Substitutions in a minibinder against 3-hydroxyanthranilate 3,4-dioxygenase

The target was 3-hydroxyanthranilate 3,4-dioxygenase from Araneoidea.

Target sequence: MIKLEGIYQSSTKQFWGQIYVLGKGVHKPDADVPETFLWQIEGESAIKVNEKNYELLQNQTMLIPAGERYLLQADHKSRILSVVMNPV

Starting binder: MSKLEKKAIKLLKKGIKEAKKNGGTASKELVKKIIKALKEVRKELQKKGENKILADLATALINHLENYGASERFLEYAVFLVEEFAQ

Every structure and binding outcome here is a computed prediction, with no measurement behind it.

Round 1. Predicted binding by the L81W variant trailed that of the starting design by a wide margin. Binder L81, on helix 4, had rested against the target's strand residues F37, L81 and V83. With tryptophan, the binder could not be placed reliably, suggesting that this hydrophobic patch lacked room for an indole. The starting design remained the incumbent.

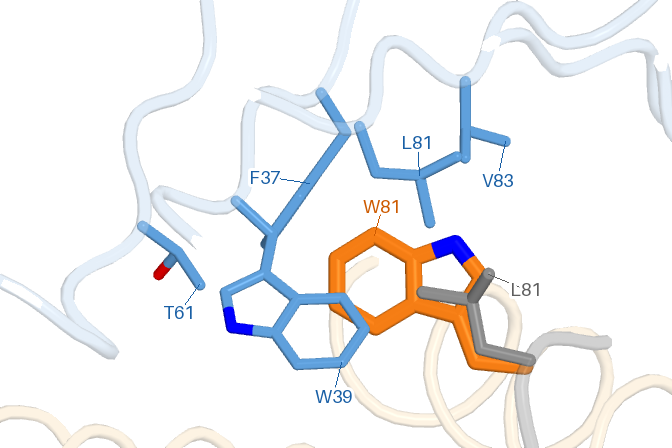
L81W with target F37, W39, T61, L81 and V83; in the close-ups, old side chains are gray, new ones orange and target residues blue. Each close-up shows one of several predicted models, with close polar atoms joined by dashes; some don't hold up in repeat predictions, and the text doesn't count them.

Round 2. Together, E84R and F85M had a favorable effect on predicted binding. At the end of helix 4, arginine lay against target Y8, as glutamate had. Methionine traded the phenylalanine's contacts with target Y8 and L81 for target I2, L4 and W39, and binder E76 gained a salt bridge to target K13. A flexible chain may have suited that hydrophobic corner better than a ring, but neither substitution could be credited alone. Both were carried into the new incumbent.

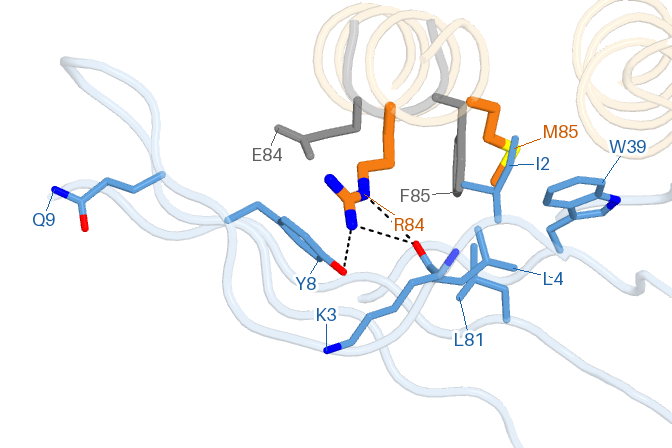
E84R and F85M with target I2, K3, L4, Y8, Q9, W39 and L81.

Round 3. Introduced into the incumbent, R73Y was predicted to loosen binding. The helix 4 arginine had formed a salt bridge with the target's loop residue E35 and leaned on target M85. Tyrosine still touched both but had no charge to pair with the carboxylate, the likely reason for the decline. Binder Y77 also stopped packing against E35. Arginine stayed.

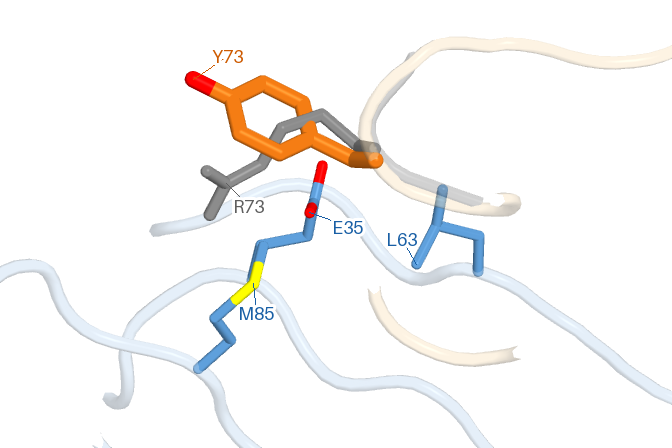
R73Y with target E35, L63 and M85.

Round 4. With H64E and M85Y, the binder was expected to bind far less avidly. Glutamate at 64, on helix 3, kept the histidine's hydrogen bond to target T61. Tyrosine at 85 gave up the methionine's contacts with target I2 and L4, and only grazed target I19, W39 and L81. That poor seating was a plausible cause, though the new charge at 64 could also have contributed. Neither was kept.

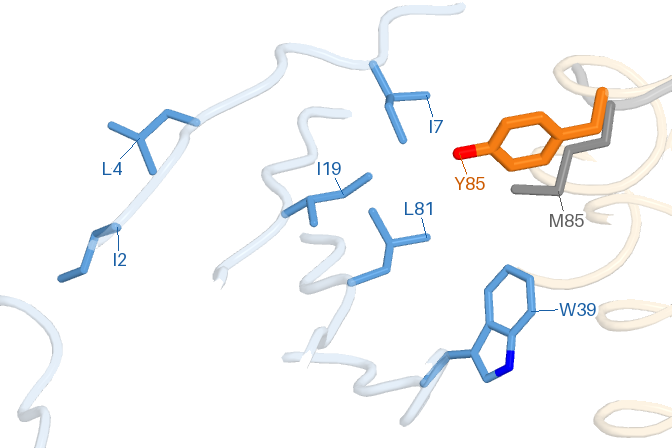
M85Y with target I2, L4, I7, I19, W39 and L81.

Round 5. Modelled binding by the A60L variant fell far below the incumbent's. Binder A60 had sat against target W39 and N59, and the leucine variant yielded no trustworthy arrangement. Helix 3 probably approached the target so closely here that a methyl group fitted and a longer, branched chain did not. Alanine was retained.

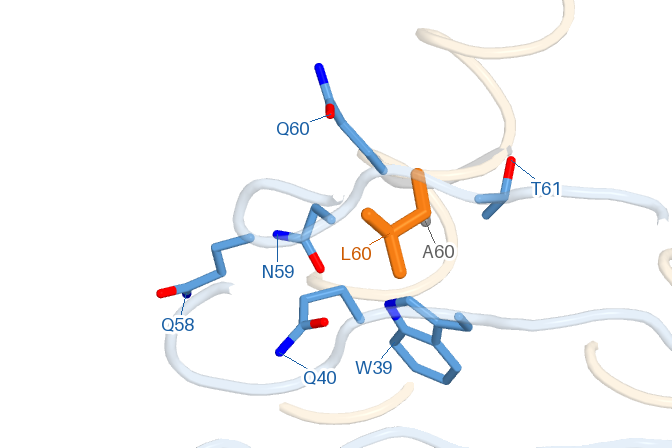
A60L, overlaid on the incumbent's pose, with target W39, Q40, Q58, N59, Q60 and T61.

Round 6. The computed effect of D56Y with R73K was strongly unfavorable. Binder D56, on helix 3, had only brushed target W39 and N59, while R73 had paired with target E35. The variant's position on the target was uncertain. Tyrosine might have crowded the interface, or lysine might have kept the charge without matching arginine's reach, but the two effects could not be separated. Both were dropped.

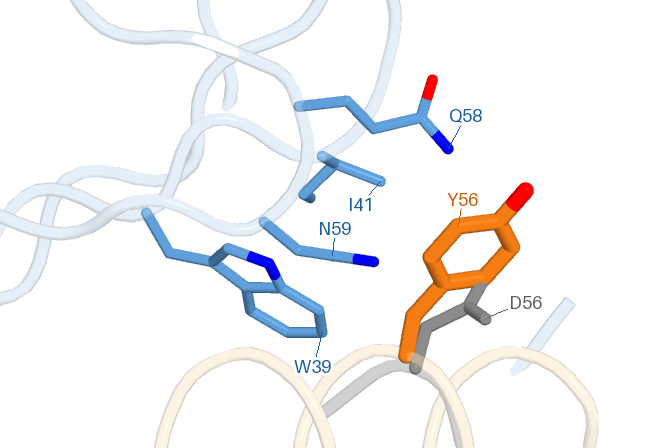
D56Y, overlaid on the incumbent's pose, with target W39, I41, Q58 and N59.

Round 7. Built into the incumbent, E76P left predicted binding about the same. The helix 4 glutamate had touched target M85 and formed a salt bridge with target K13. Proline lost both and met target F15 instead, while binder L81 regained contact with target V83. Proline usually strains a helix, so the tolerance was notable, and it suggested that the K13 bridge was dispensable. The incumbent stood.

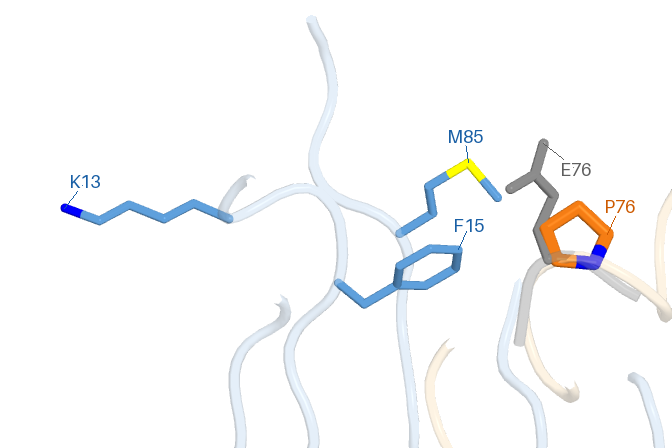
E76P with target K13, F15 and M85.

Round 8. With Y77F and R84H, the binder was predicted to hold the target less tightly. Phenylalanine at 77, on helix 4, preserved the tyrosine's hydrophobic contacts with target F15, F37, L63, V83, V84 and M85, but had no hydroxyl to hydrogen-bond to target E35. Histidine at 84 left target Y8 and hydrogen-bonded to the backbone of target Q9. Either loss could have mattered, and the pair was set aside.

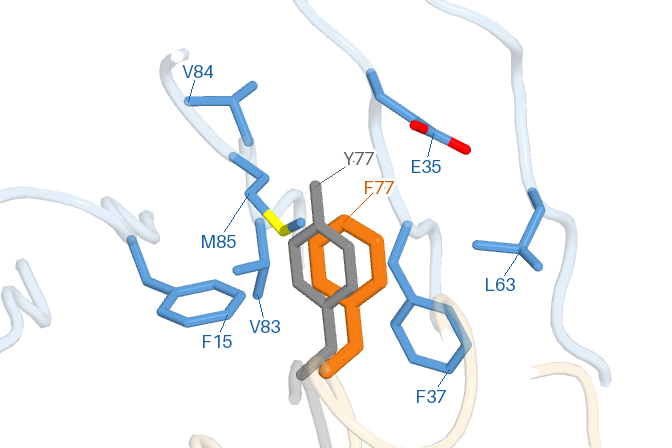
Y77F with target F15, E35, F37, L63, V83, V84 and M85.

Round 9. Predicted binding by the variant carrying E76L and Y77G lagged far behind the incumbent's, and no dependable complex emerged. Leucine removed the charge that had paired with target K13. Glycine removed the ring spanning the target's hydrophobic strand surface, and it also tends to destabilize helices. Since position 76 had tolerated proline, glycine was the likelier culprit, though it was not tested alone. Neither went forward.

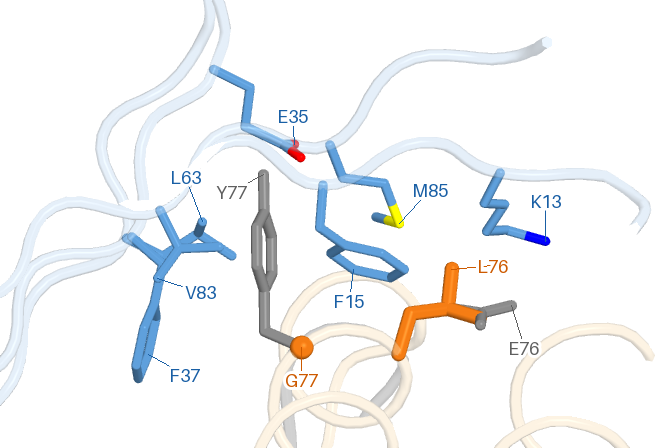
E76L and Y77G, overlaid on the incumbent's pose, with target K13, F15, E35, F37, L63, V83 and M85.

Round 10. R84I had an unfavorable effect on modelled binding. Isoleucine touched target Y8 just as arginine had, so the local contacts did not explain the result. Farther away, binder E76 lost its bridge to target K13, and binder R73 no longer packed against target E35. Arginine's length or charge may have helped to seat the helix, and it was kept.

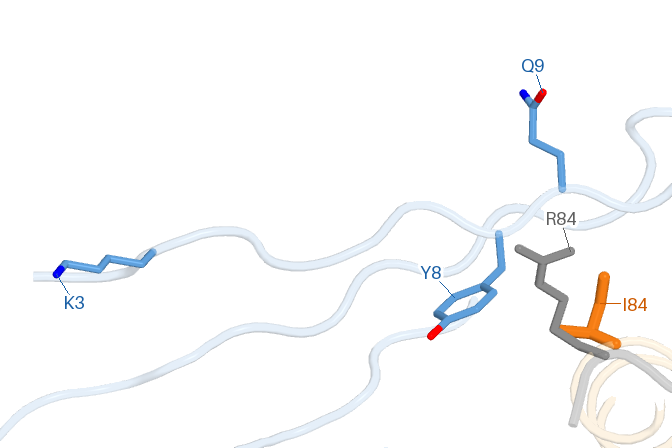
R84I with target K3, Y8 and Q9.

Round 11. Placed together in the incumbent, R73L and Y77N were predicted to weaken binding severely. The variant had no credible docked position. Leucine could not replace the arginine's salt bridge to target E35, and the short, polar asparagine was ill suited to the hydrophobic surface around target F37, L63 and V83. Both losses probably contributed, in unknown proportions. The incumbent was unchanged.

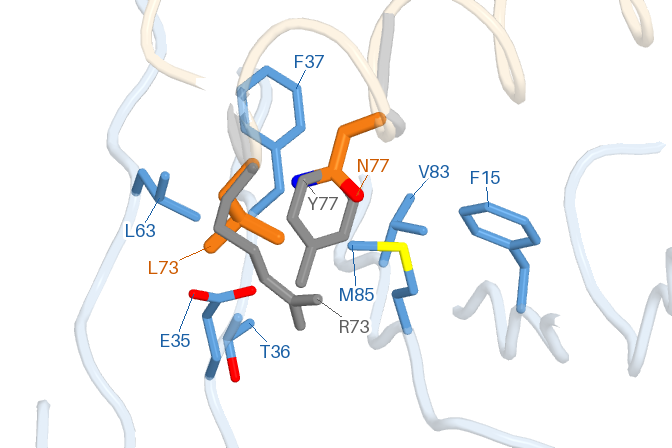
R73L and Y77N, overlaid on the incumbent's pose, with target F15, E35, T36, F37, L63, V83 and M85.

Round 12. With Y77A, the binder was expected to bind less avidly. Of the tyrosine's broad footprint, alanine retained only target F37, and the hydrogen bond to target E35 disappeared. Binder E76 and F80 shifted their contacts, and binder R73 found the backbone of target M85, apparently without making up the loss. This single substitution showed that the tyrosine mattered in the model, although a complex still formed without it. Y77 stayed.

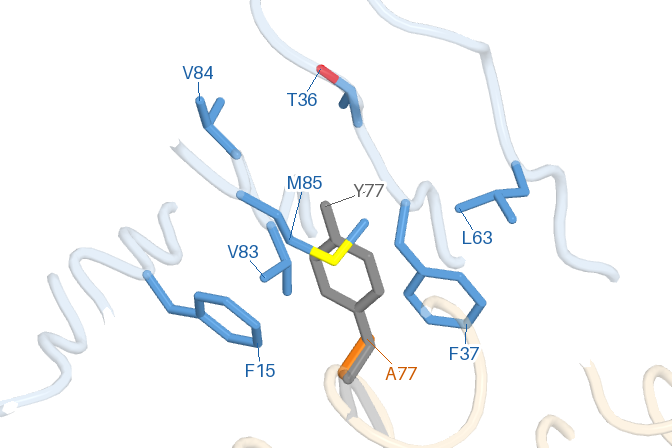
Y77A with target F15, T36, F37, L63, V83, V84 and M85.

Round 13. Computed binding by the F74L variant resembled the incumbent's. Leucine at this helix 4 position rested on target F37, as phenylalanine had, and little else changed. The site seemed to be satisfied by a hydrophobic side chain, aromatic or not. With no gain, F74 was retained.

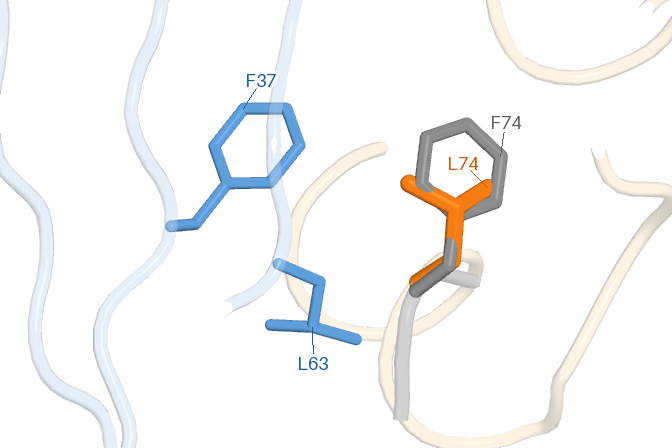
F74L with target F37 and L63.

Round 14. The predicted effect of L57F was unfavorable. The helix 3 leucine had lain against target W39. Phenylalanine reached target F37 as well, but the binder shifted, and its R73 lost packing against target E35 and M85. The larger ring apparently won its extra contact at the expense of the fit elsewhere. Leucine remained.

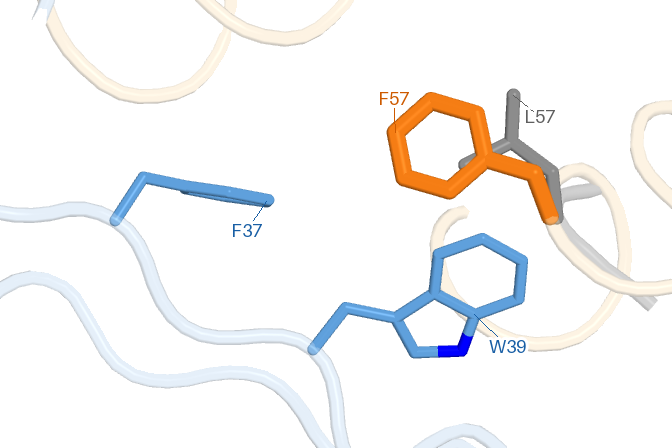
L57F with target F37 and W39.

Round 15. Introduced into the incumbent, N63Y sharply loosened modelled binding. The helix 3 asparagine had hydrogen-bonded to the backbone of target N59. Tyrosine lost that bond and merely skimmed target Q60, while binder E76 lost its bridge to target K13. A short amide probably had the right reach for the target backbone, which a long aromatic group could not reproduce. The substitution was discarded.

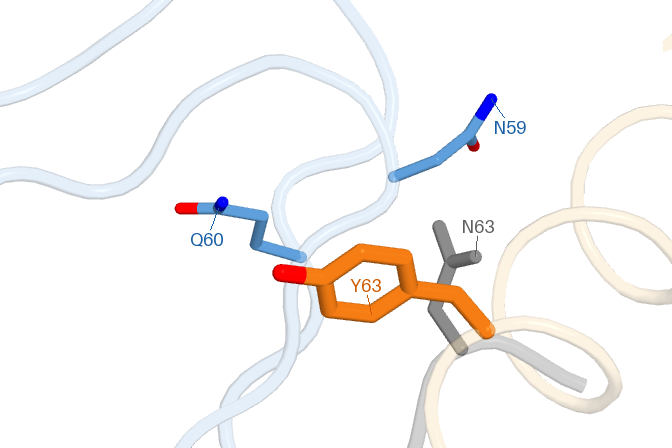
N63Y with target N59 and Q60.

Round 16. With M85V, the binder was predicted to bind more avidly. Methionine had touched target I2, L4 and W39, whereas valine touched only L4. Binder I53 also left W39, but binder R73 gained a hydrogen bond to the backbone of target M85. The smaller side chain may have let helix 4 settle more comfortably, consistent with the poorer showing of the designs bearing rings here. This variant became the incumbent.

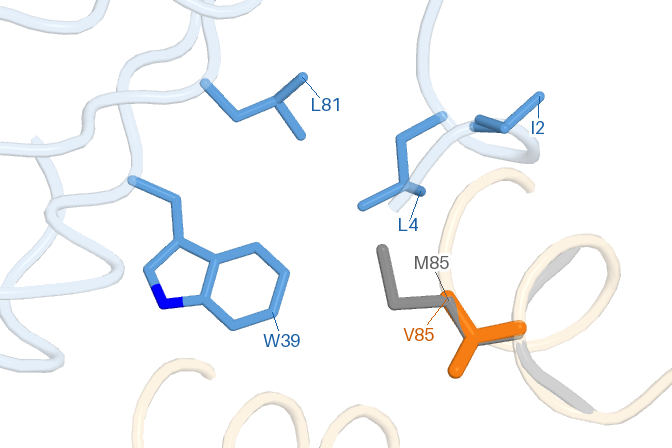
M85V with target I2, L4, W39 and L81.

Round 17. Predicted binding by the L57E variant trailed that of the new incumbent. Glutamate still lay against target W39, but brought a charge to a site that leucine had covered with hydrocarbon. Binder R73 lost its packing and backbone hydrogen bond with target M85. Taken with L57F, this suggested a preference for a medium-sized nonpolar residue, and leucine was kept.

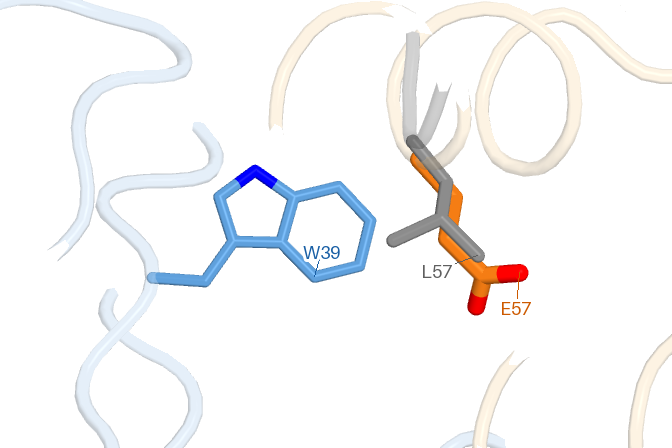
L57E with target W39.

The best design overall came from round 16. It differed from the start by E84R and F85V, and was predicted to bind far better, with a confidently modelled interface.

Final binder: MSKLEKKAIKLLKKGIKEAKKNGGTASKELVKKIIKALKEVRKELQKKGENKILADLATALINHLENYGASERFLEYAVFLVERVAQ

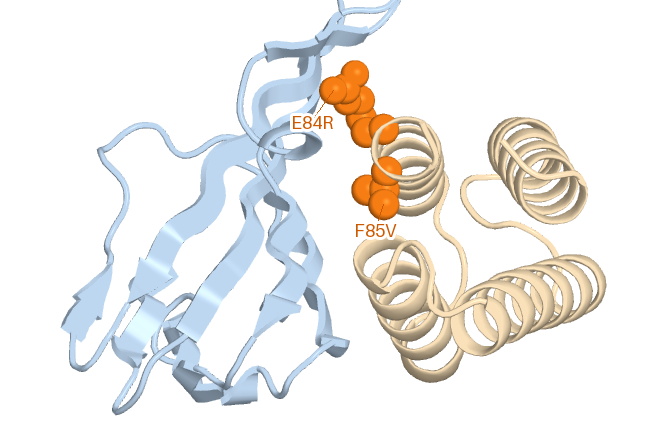
The final complex, with the target pale blue, the binder pale orange and the side chains that differ from the start as orange spheres.

Against this target, the predictions favored closely fitted hydrophobic packing bordered by specific polar contacts. On the binder's helix 4, they favored tyrosine at 77, covering target F37, L63 and V83 while hydrogen-bonding to target E35, and arginine at 73, pairing with that same glutamate. Leucine suited binder position 81 beside target F37, and compact valine suited 85 beside target L4. Arginine did better than isoleucine at 84, where in the final model it lay on target Y8 and hydrogen-bonded to the backbone of target K3. Binder positions 74 and 76 were more forgiving.

On helix 3, the predictions favored leucine at 57 and alanine at 60 against target W39, with asparagine at 63 reaching the backbone of target N59. Binder F80 and H64 also sat in the interface, but the first was never varied and the second never alone. The substitutions to avoid, by these predictions, were those that added bulk at binder positions 57, 60, 63 or 81, put a negative charge at 57, removed the positive charge at 73 or took away the ring at 77.